The target was a GIY-YIG domain-containing protein from a viral metagenome.

Target sequence: MVYVVYLLKNKNKSYIGMTNDFWRRWRQHNGWIRGGAKYTTRNTSDELWMPLLIIDNFKTKKEAMQCEWKLKRKKGYMKRVEWAYTLLTSHDRWTQKSPIIKSQKLQVYVTDDYKHIFQNIDTRELYY

Starting binder sequence: MSEIKEELARLGFQLLYANMSEERIKRLVKKERDYIRRNRDEIGSPEEFKEFQFAVARRGTKRAKGKSKRTRRVFRLFLKLINEIFEEFFEEE

Predicted structure:
């Protein structure tokens, strides 16, 4: 089963999560179906939670959780996007016990507005 | 090629510029939903509808910047109504 780690933005707020079904999780975060996080469902004011970044192709839940935890070390959507780039390009592992990041063969999806941050890494346009 | 998705996309963009009421958008989406019930084959695959739903949400959110709070609220209602179409026709009960 394949997992993703994602970064959502709603105005100036951000949320990091992981899932094996981003379609369902995205709808949950926007309050259209049950099971969304309190933080995201409370903050569905005049804008939507939309993904900025998805890191795809985690083979295990544990590996995705390690990435999620590491990304949460920074706050703010812009700092988190930049942090993801730094981790993907300049770090060997998410945590001491994680497998080498490059060996995980992860696929990064990012919106066009933020693609300029990822100049030296293979990315695809975030279609979701 | 689905006329349903094209019509829903047109509605989504029109409401951002026409200052459409919640009652009007509910009525218009209900007409599309009723049409789909009579013409199930025309809605396409779930994968195509998911792609459509994300595209409308992403493009509409971008275009909704600077619009009034009321307009953005109507657009969120519209997206919720599109999600209900997905649930009705592609998710198992």
């Amino acid at each position: 089963m394949v997992y993703v780690v994602y970064l959502l933005k709603n105005k100036n707020k951000s949320y990091i999560g992981m899932t094996n079904d981003f379609w369902r999780r995205w709808r949950q975060h926007n309050g259209w179906i049950r099971g969304g996080a309190k933080y995201t469902t409370r903050n569905t004011s005049d804008e939507l939670w939309m993904p900025l970044l998805i890191i795809d192709n985690f083979k295990t839940k544990k590996e995705a959780m390690q990435c999620e935890w590491k990304l949460k070390r920074k706050k703010g959507y812009m700092k988190r996007v930049e942090w993801a780039y730094t981790l993907l390009t300049s770090h060997d592992r998410w945590t001491q016990k994680s497998p080498i990041i490059k060996s995980q063969k992860l696929q990064v999806y990012v919106t066009d507005d933020y693609k300029h941050i990822f100049q030296n890494i293979d990315t695809r346009e975030l279609y979701y | 090629m689905s006329e349903i998705k094209e019509e829903l996309a047109r509605l989504g963009f029109q409401l951002l510029y026409a200052n459409m009421s919640e009652e009007r958008i509910k009525r218009l989406v209900k007409k599309e939903r009723d049409y789909i019930r009579r013409n199930r084959d025309e809605i396409g695959s779930p994968e195509e509808f998911k792609e459509f739903q994300f595209a409308v949400a992403r493009r509409g959110t971008k275009r909704a910047k600077g619009k009034s709070k009321r307009t953005r609220r109507v657009f969120r209602l519209f997206l919720k109504l599109i999600n209900e179409i997905f649930e009705e026709f592609f998710e198992e009960e």

All structures and effects on binding described here came from computation rather than experiment.

The first design, K50L, was expected to reduce affinity. In the starting binder, K50 on helix 3 lay against the target's W23, whereas the leucine variant could not be placed reliably. Lysine may suit this tryptophan because it offers both a long hydrocarbon stem and a positive charge to the aromatic ring. The starting binder remained the parent sequence.

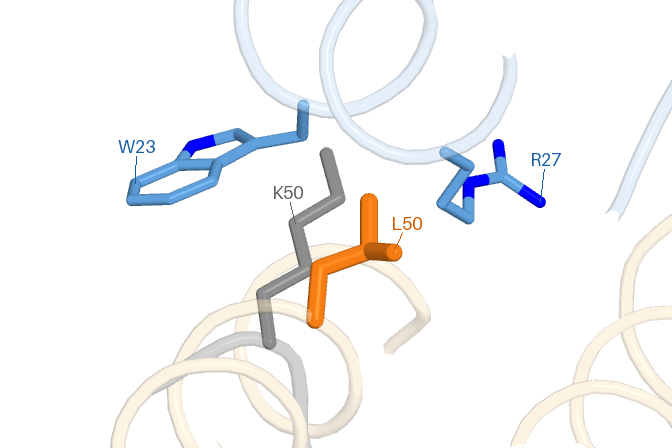
K50L beside target W23 and R27, with the old side chain gray, the new one orange and target residues blue. In every panel, a dashed line is a polar contact in that particular model; the text goes by what most predictions agree on, which may be fewer bonds.

R63I/R76K/F86Y was predicted to be advantageous and became the parent sequence. Binder position 63 made no lasting target contact before or after. On helix 4, R76 had hydrogen-bonded to the backbone of target T44, S45 and D46; lysine kept the S45 bond and lay along D46, E47 and L48. Binder Y86 retained the phenylalanine's contact with target R27 but not W23. No single mutation could be credited.

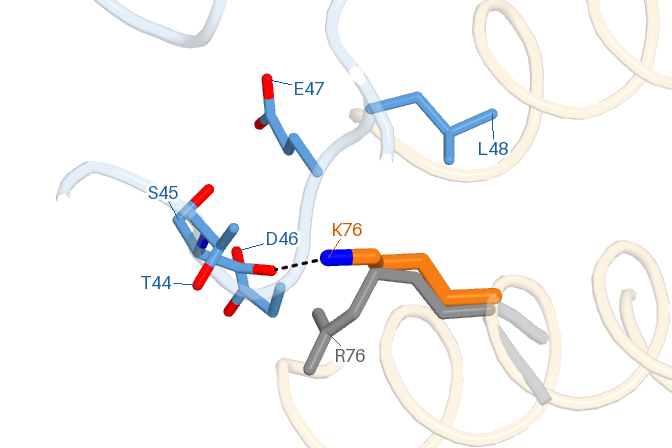
R76K beside the target loop from T44 to L48.

K50F brought a large predicted loss. The lysine's contact with target W23 gave way to a model with no dependable binding arrangement. With leucine and phenylalanine both rejected, hydrophobicity alone seemed insufficient at binder position 50.

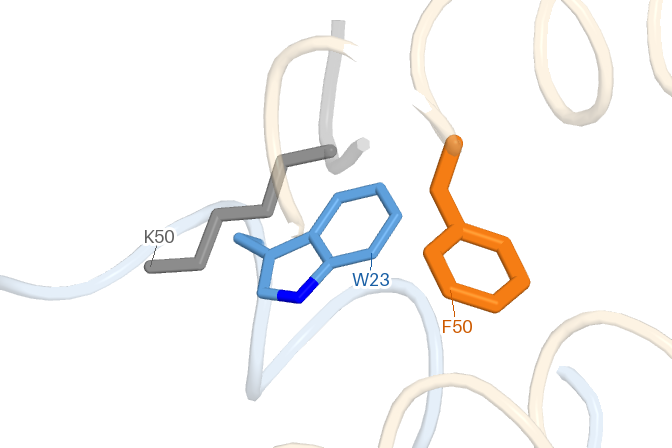
K50F, overlaid on the parent's pose, near target W23.

K76E was expected to reduce affinity sharply. Binder K76 had bonded to the backbone of target S45, next to the acidic D46 and E47. Glutamate cannot donate that hydrogen bond and would probably be repelled there, which may explain why no convincing complex emerged.

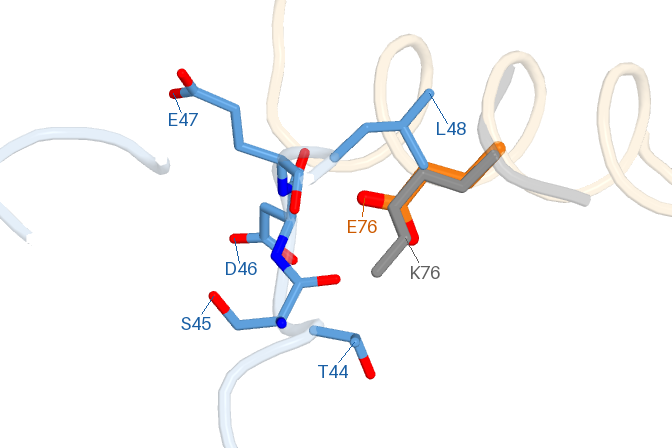
K76E with target T44, S45, D46, E47 and L48.

F54M/F75I/N83Y was predicted to be severely damaging. In the parent sequence, F54 had rested against target W23, W26 and Y128, while N83 hydrogen-bonded to target R27 and touched W32. Binder F75 had no steady partner on the target. The variant's placement was uncertain, and losing either the aromatic ring or the small polar amide could have contributed.

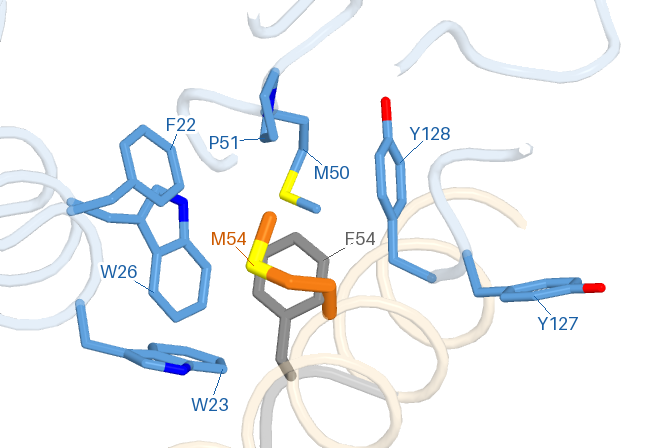
F54M among target residues including F22, W23, W26 and Y128.

For R73L/F78L/N83D, the predicted loss was also large. Binder R73 had touched target D46, F78 had made no consistent contact, and N83 had bonded to target R27. Aspartate might look like a natural partner for that arginine, but without a trustworthy pose its effect could not be examined or separated from those of the leucines.

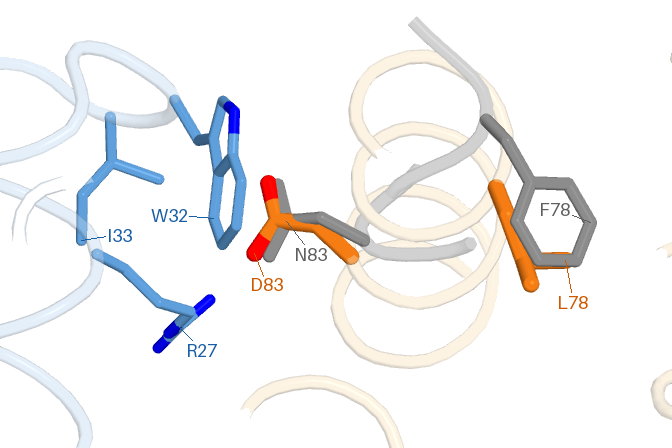
N83D and F78L, overlaid on the parent's pose, with target R27, W32 and I33.

Q53W/F54L/K69R was expected to reduce affinity. Binder Q53 had touched only target W23, whereas tryptophan also reached W26, R27 and W32. Binder L54 kept the phenylalanine's partners and added target Y127. Binder R69 formed a salt bridge with target D46, which lost its contact with binder R73. These broader contacts did not explain the decline, and the design was set aside.

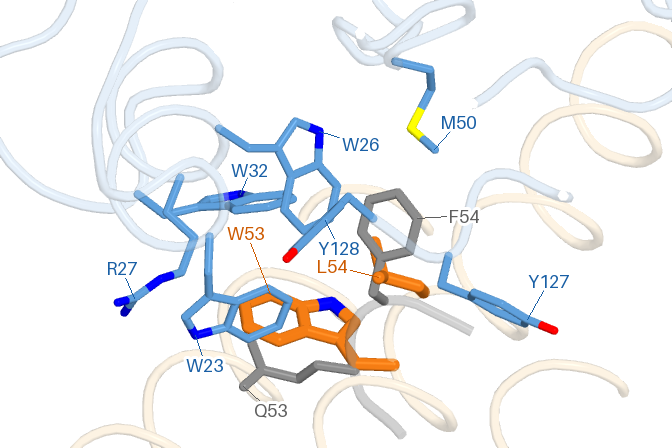
F54L and Q53W with target residues including W23, W26, R27, W32 and Y127.

A large predicted loss followed from R72I/L79D/E87D. Binder R72 had formed a salt bridge with target D46, L79 had nestled against target W32 and L48, and E87 had only grazed target R27, W32 and I33. The variant found no reliable pose, plausibly because it removed a charge pair and put an acid beside hydrophobic side chains.

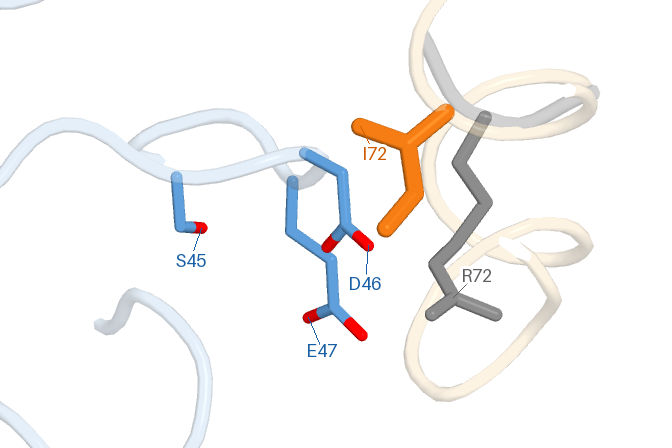
R72I, overlaid on the parent's pose, near target S45, D46 and E47.

K69R alone was predicted to be tolerated, with essentially no change, and was not carried forward. On helix 4, arginine turned a simple contact with target D46 into a salt bridge, but binder R73 lost touch with that aspartate, perhaps offsetting the benefit. This suggested that the loss with Q53W/F54L/K69R had involved position 53, 54 or both.

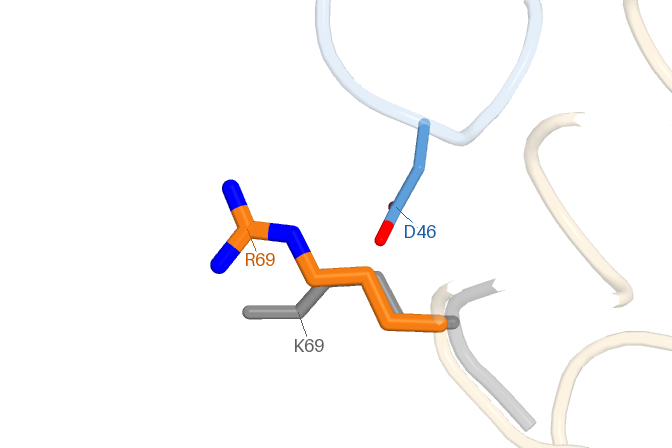
K69R next to target D46.

R72V was predicted to be damaging. Arginine had paired with target D46 despite lying near the like-charged target K11; valine merely brushed D46. Binder K69, R73 and K76 also lost their packing against that aspartate, although K76 gained a bond to the backbone of target T44. The salt bridge may therefore have helped hold this loop against helix 4.

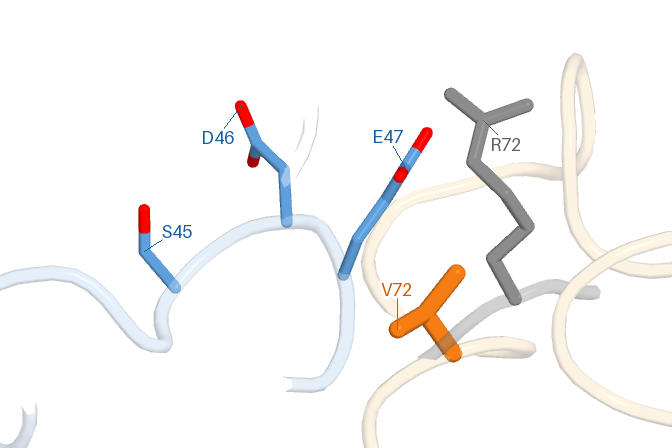
R72V beside target S45, D46 and E47.

R58W/R72K/Y86I was expected to reduce affinity greatly. Binder R58 and R72 had formed salt bridges with target E125 and D46, respectively, and Y86 had leaned on target R27. The variant could not be positioned with confidence. Lysine preserved the charge at 72, while tryptophan removed it at 58, but the blame could not be divided.

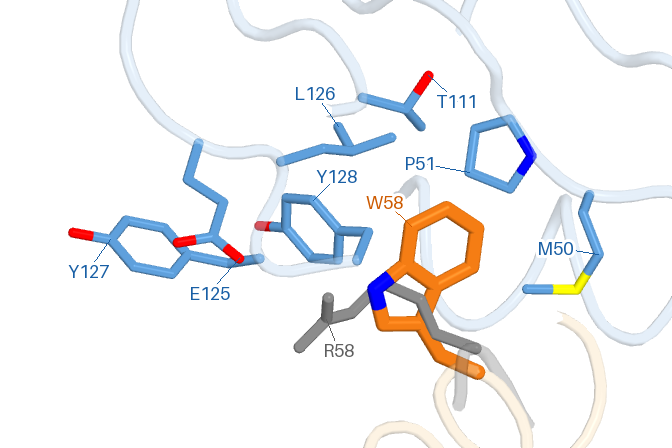
R58W, overlaid on the parent's pose, with target residues including M50, P51, E125 and Y128.

L79E produced a large predicted loss. Leucine on helix 4 had contacted target W32 and L48, and glutamate left no credible complex. The likely reason was the cost of withdrawing a charge from water into a nonpolar patch, which also fitted the earlier design containing L79D.

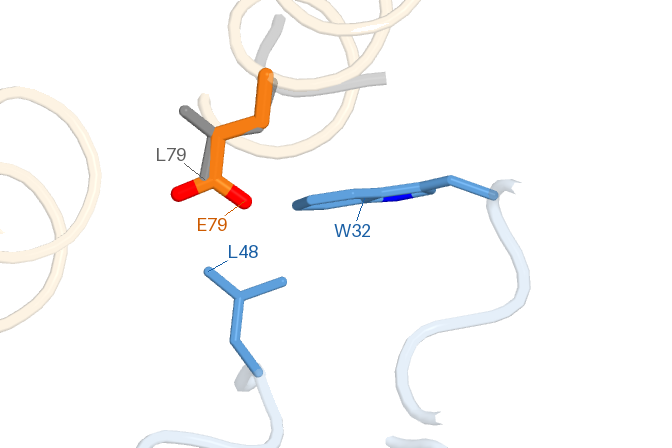
L79E, overlaid on the parent's pose, near target W32 and L48.

Q53P/F54L/K65E, all on helix 3, was predicted to be highly damaging. Binder Q53 and F54 had both touched target W23, and K65 had sat near the like-charged target K9. Reversing that charge might have helped, but proline tends to disrupt helices and leucine removed an aromatic ring. No dependable pose was available to distinguish these effects.

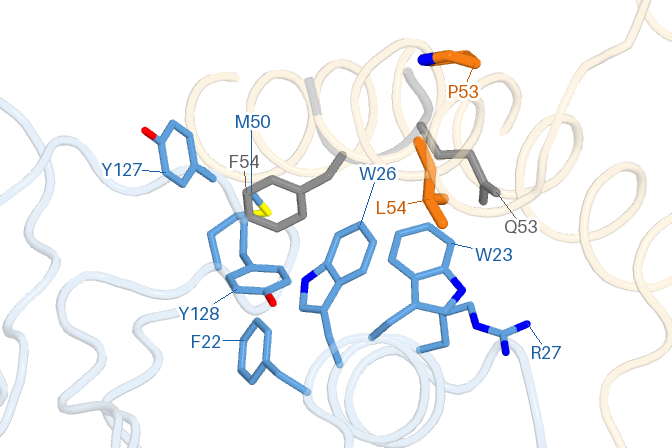
F54L and Q53P, overlaid on the parent's pose, with target residues including W23, W26 and Y128.

With F54A/A57I/R72H came another large predicted loss, and no well-defined binding mode. Alanine removed the ring that had met target W23, W26 and Y128. Isoleucine added bulk where binder A57 had fitted against target W26 and M50, and the mostly neutral histidine was unlikely to replace the salt bridge to target D46. Any of these could have mattered.

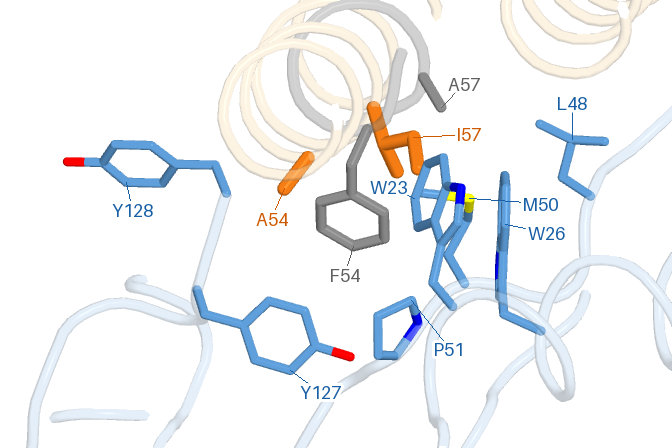
F54A and A57I among target residues including W23, W26, M50 and Y128.

Q53I was expected to enhance affinity and joined the parent sequence. Glutamine on helix 3 had touched target W23, while isoleucine reached both W23 and W26. A compact hydrophobic side chain probably covered these tryptophans better than a polar amide did.

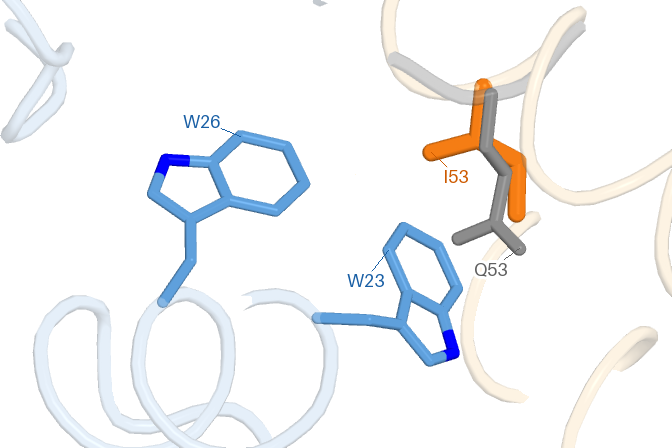
Q53I beside target W23 and W26.

K76Q/K80L/E87W was predicted to be strongly damaging. Binder Q76 kept a backbone hydrogen bond to target E47 but lost that to S45, and L80 touched target W32 as lysine had. Binder W87 exchanged a salt bridge with target R27 for contact with I33, while binder N83 also lost its bond to R27. Weaker polar pairing along helix 4 was a plausible cause.

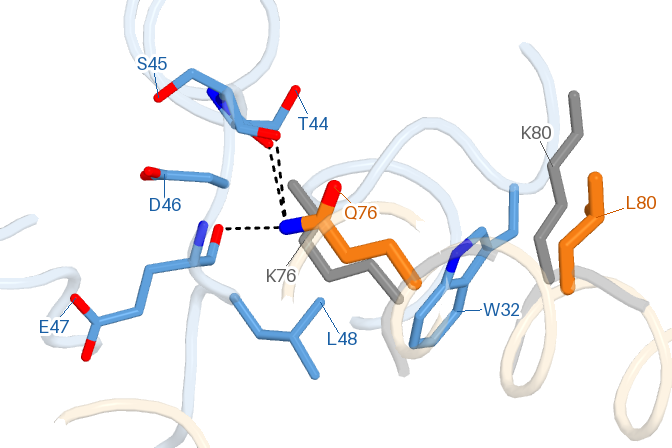
K76Q and K80L with target W32 and the loop from T44 to L48.

F54M/K76R/E91D was expected to reduce affinity substantially. Binder F54 had contacted target W26, M50, P51 and Y128, whereas methionine met W23 and Y128. Binder R76 bonded to the backbone of target T44 and S45 rather than S45 and E47, and D91 preserved the salt bridge to target R27. Elsewhere, binder I53 lost target W26 and binder R72 lost target D46, suggesting a disturbance that spread beyond the mutated sites.

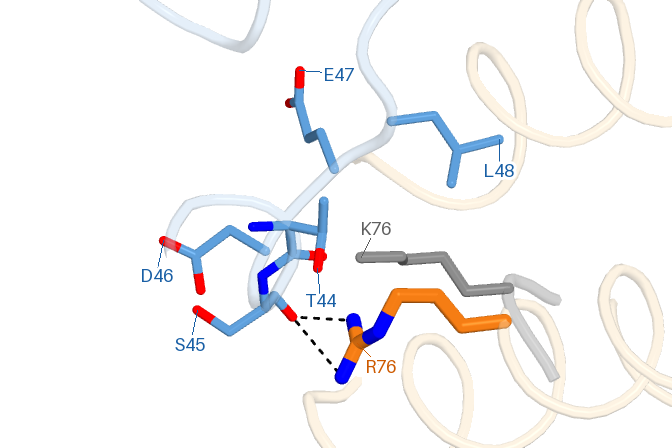
K76R alongside target T44, S45, D46, E47 and L48.

L79A gave a large predicted gain and was kept. Alanine still touched target W32 but no longer reached L48. Binder F54 gained contact with target F22, while binder K76 lost its backbone bond to target E47. The smaller side chain may have let the helices settle more comfortably, although the contacts alone did not explain so large a gain.

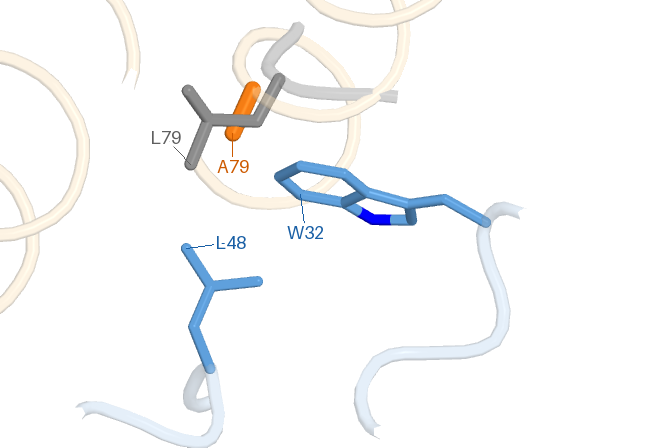
L79A beside target W32 and L48.

The best design overall carried Q53I/R63I/R76K/L79A/F86Y. It had a confidently modelled interface and represented a large predicted gain over the starting binder.

Final binder sequence: MSEIKEELARLGFQLLYANMSEERIKRLVKKERDYIRRNRDEIGSPEEFKEFIFAVARRGTKIAKGKSKRTRRVFKLFAKLINEIYEEFFEEE

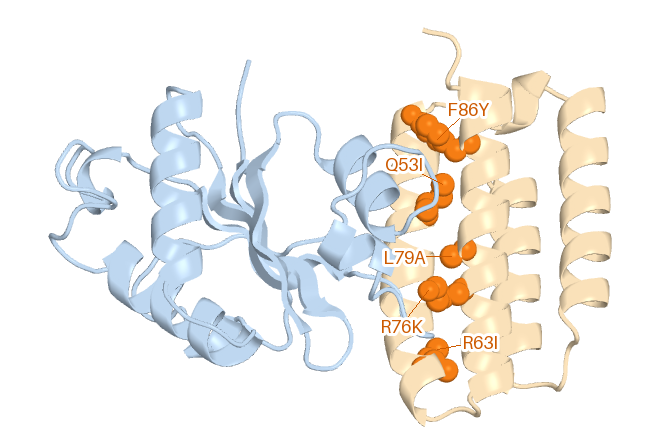
The final complex, with the target pale blue, the binder pale orange and side chains that differ from the start as orange spheres.

Taken together, the predictions favored a binder whose helix 3 covered the target's hydrophobic surface at F22, W23, W26, M50 and Y128. That meant isoleucine at binder position 53, and lysine rather than leucine or phenylalanine at 50. The aromatic F54, the small A57 and R58, which finally bonded to the backbone of target P51 and Y128, also appeared worth keeping, although they were changed only in combinations.

On helix 4, the predictions favored positive side chains facing the target's acidic T44 to L48 loop, with binder R72 supplying a salt bridge and K76 hydrogen bonds. Beside target W32, they preferred a small nonpolar residue at binder position 79. The final model also surrounded target R27 with the binder's polar N83 and acidic E87 and E91, and hydrogen-bonded binder Y86 to target W23. The predictions argued against acids at binder positions 76 and 79, against valine at 72 and, less directly, against proline in helix 3 or removing the partners of target R27.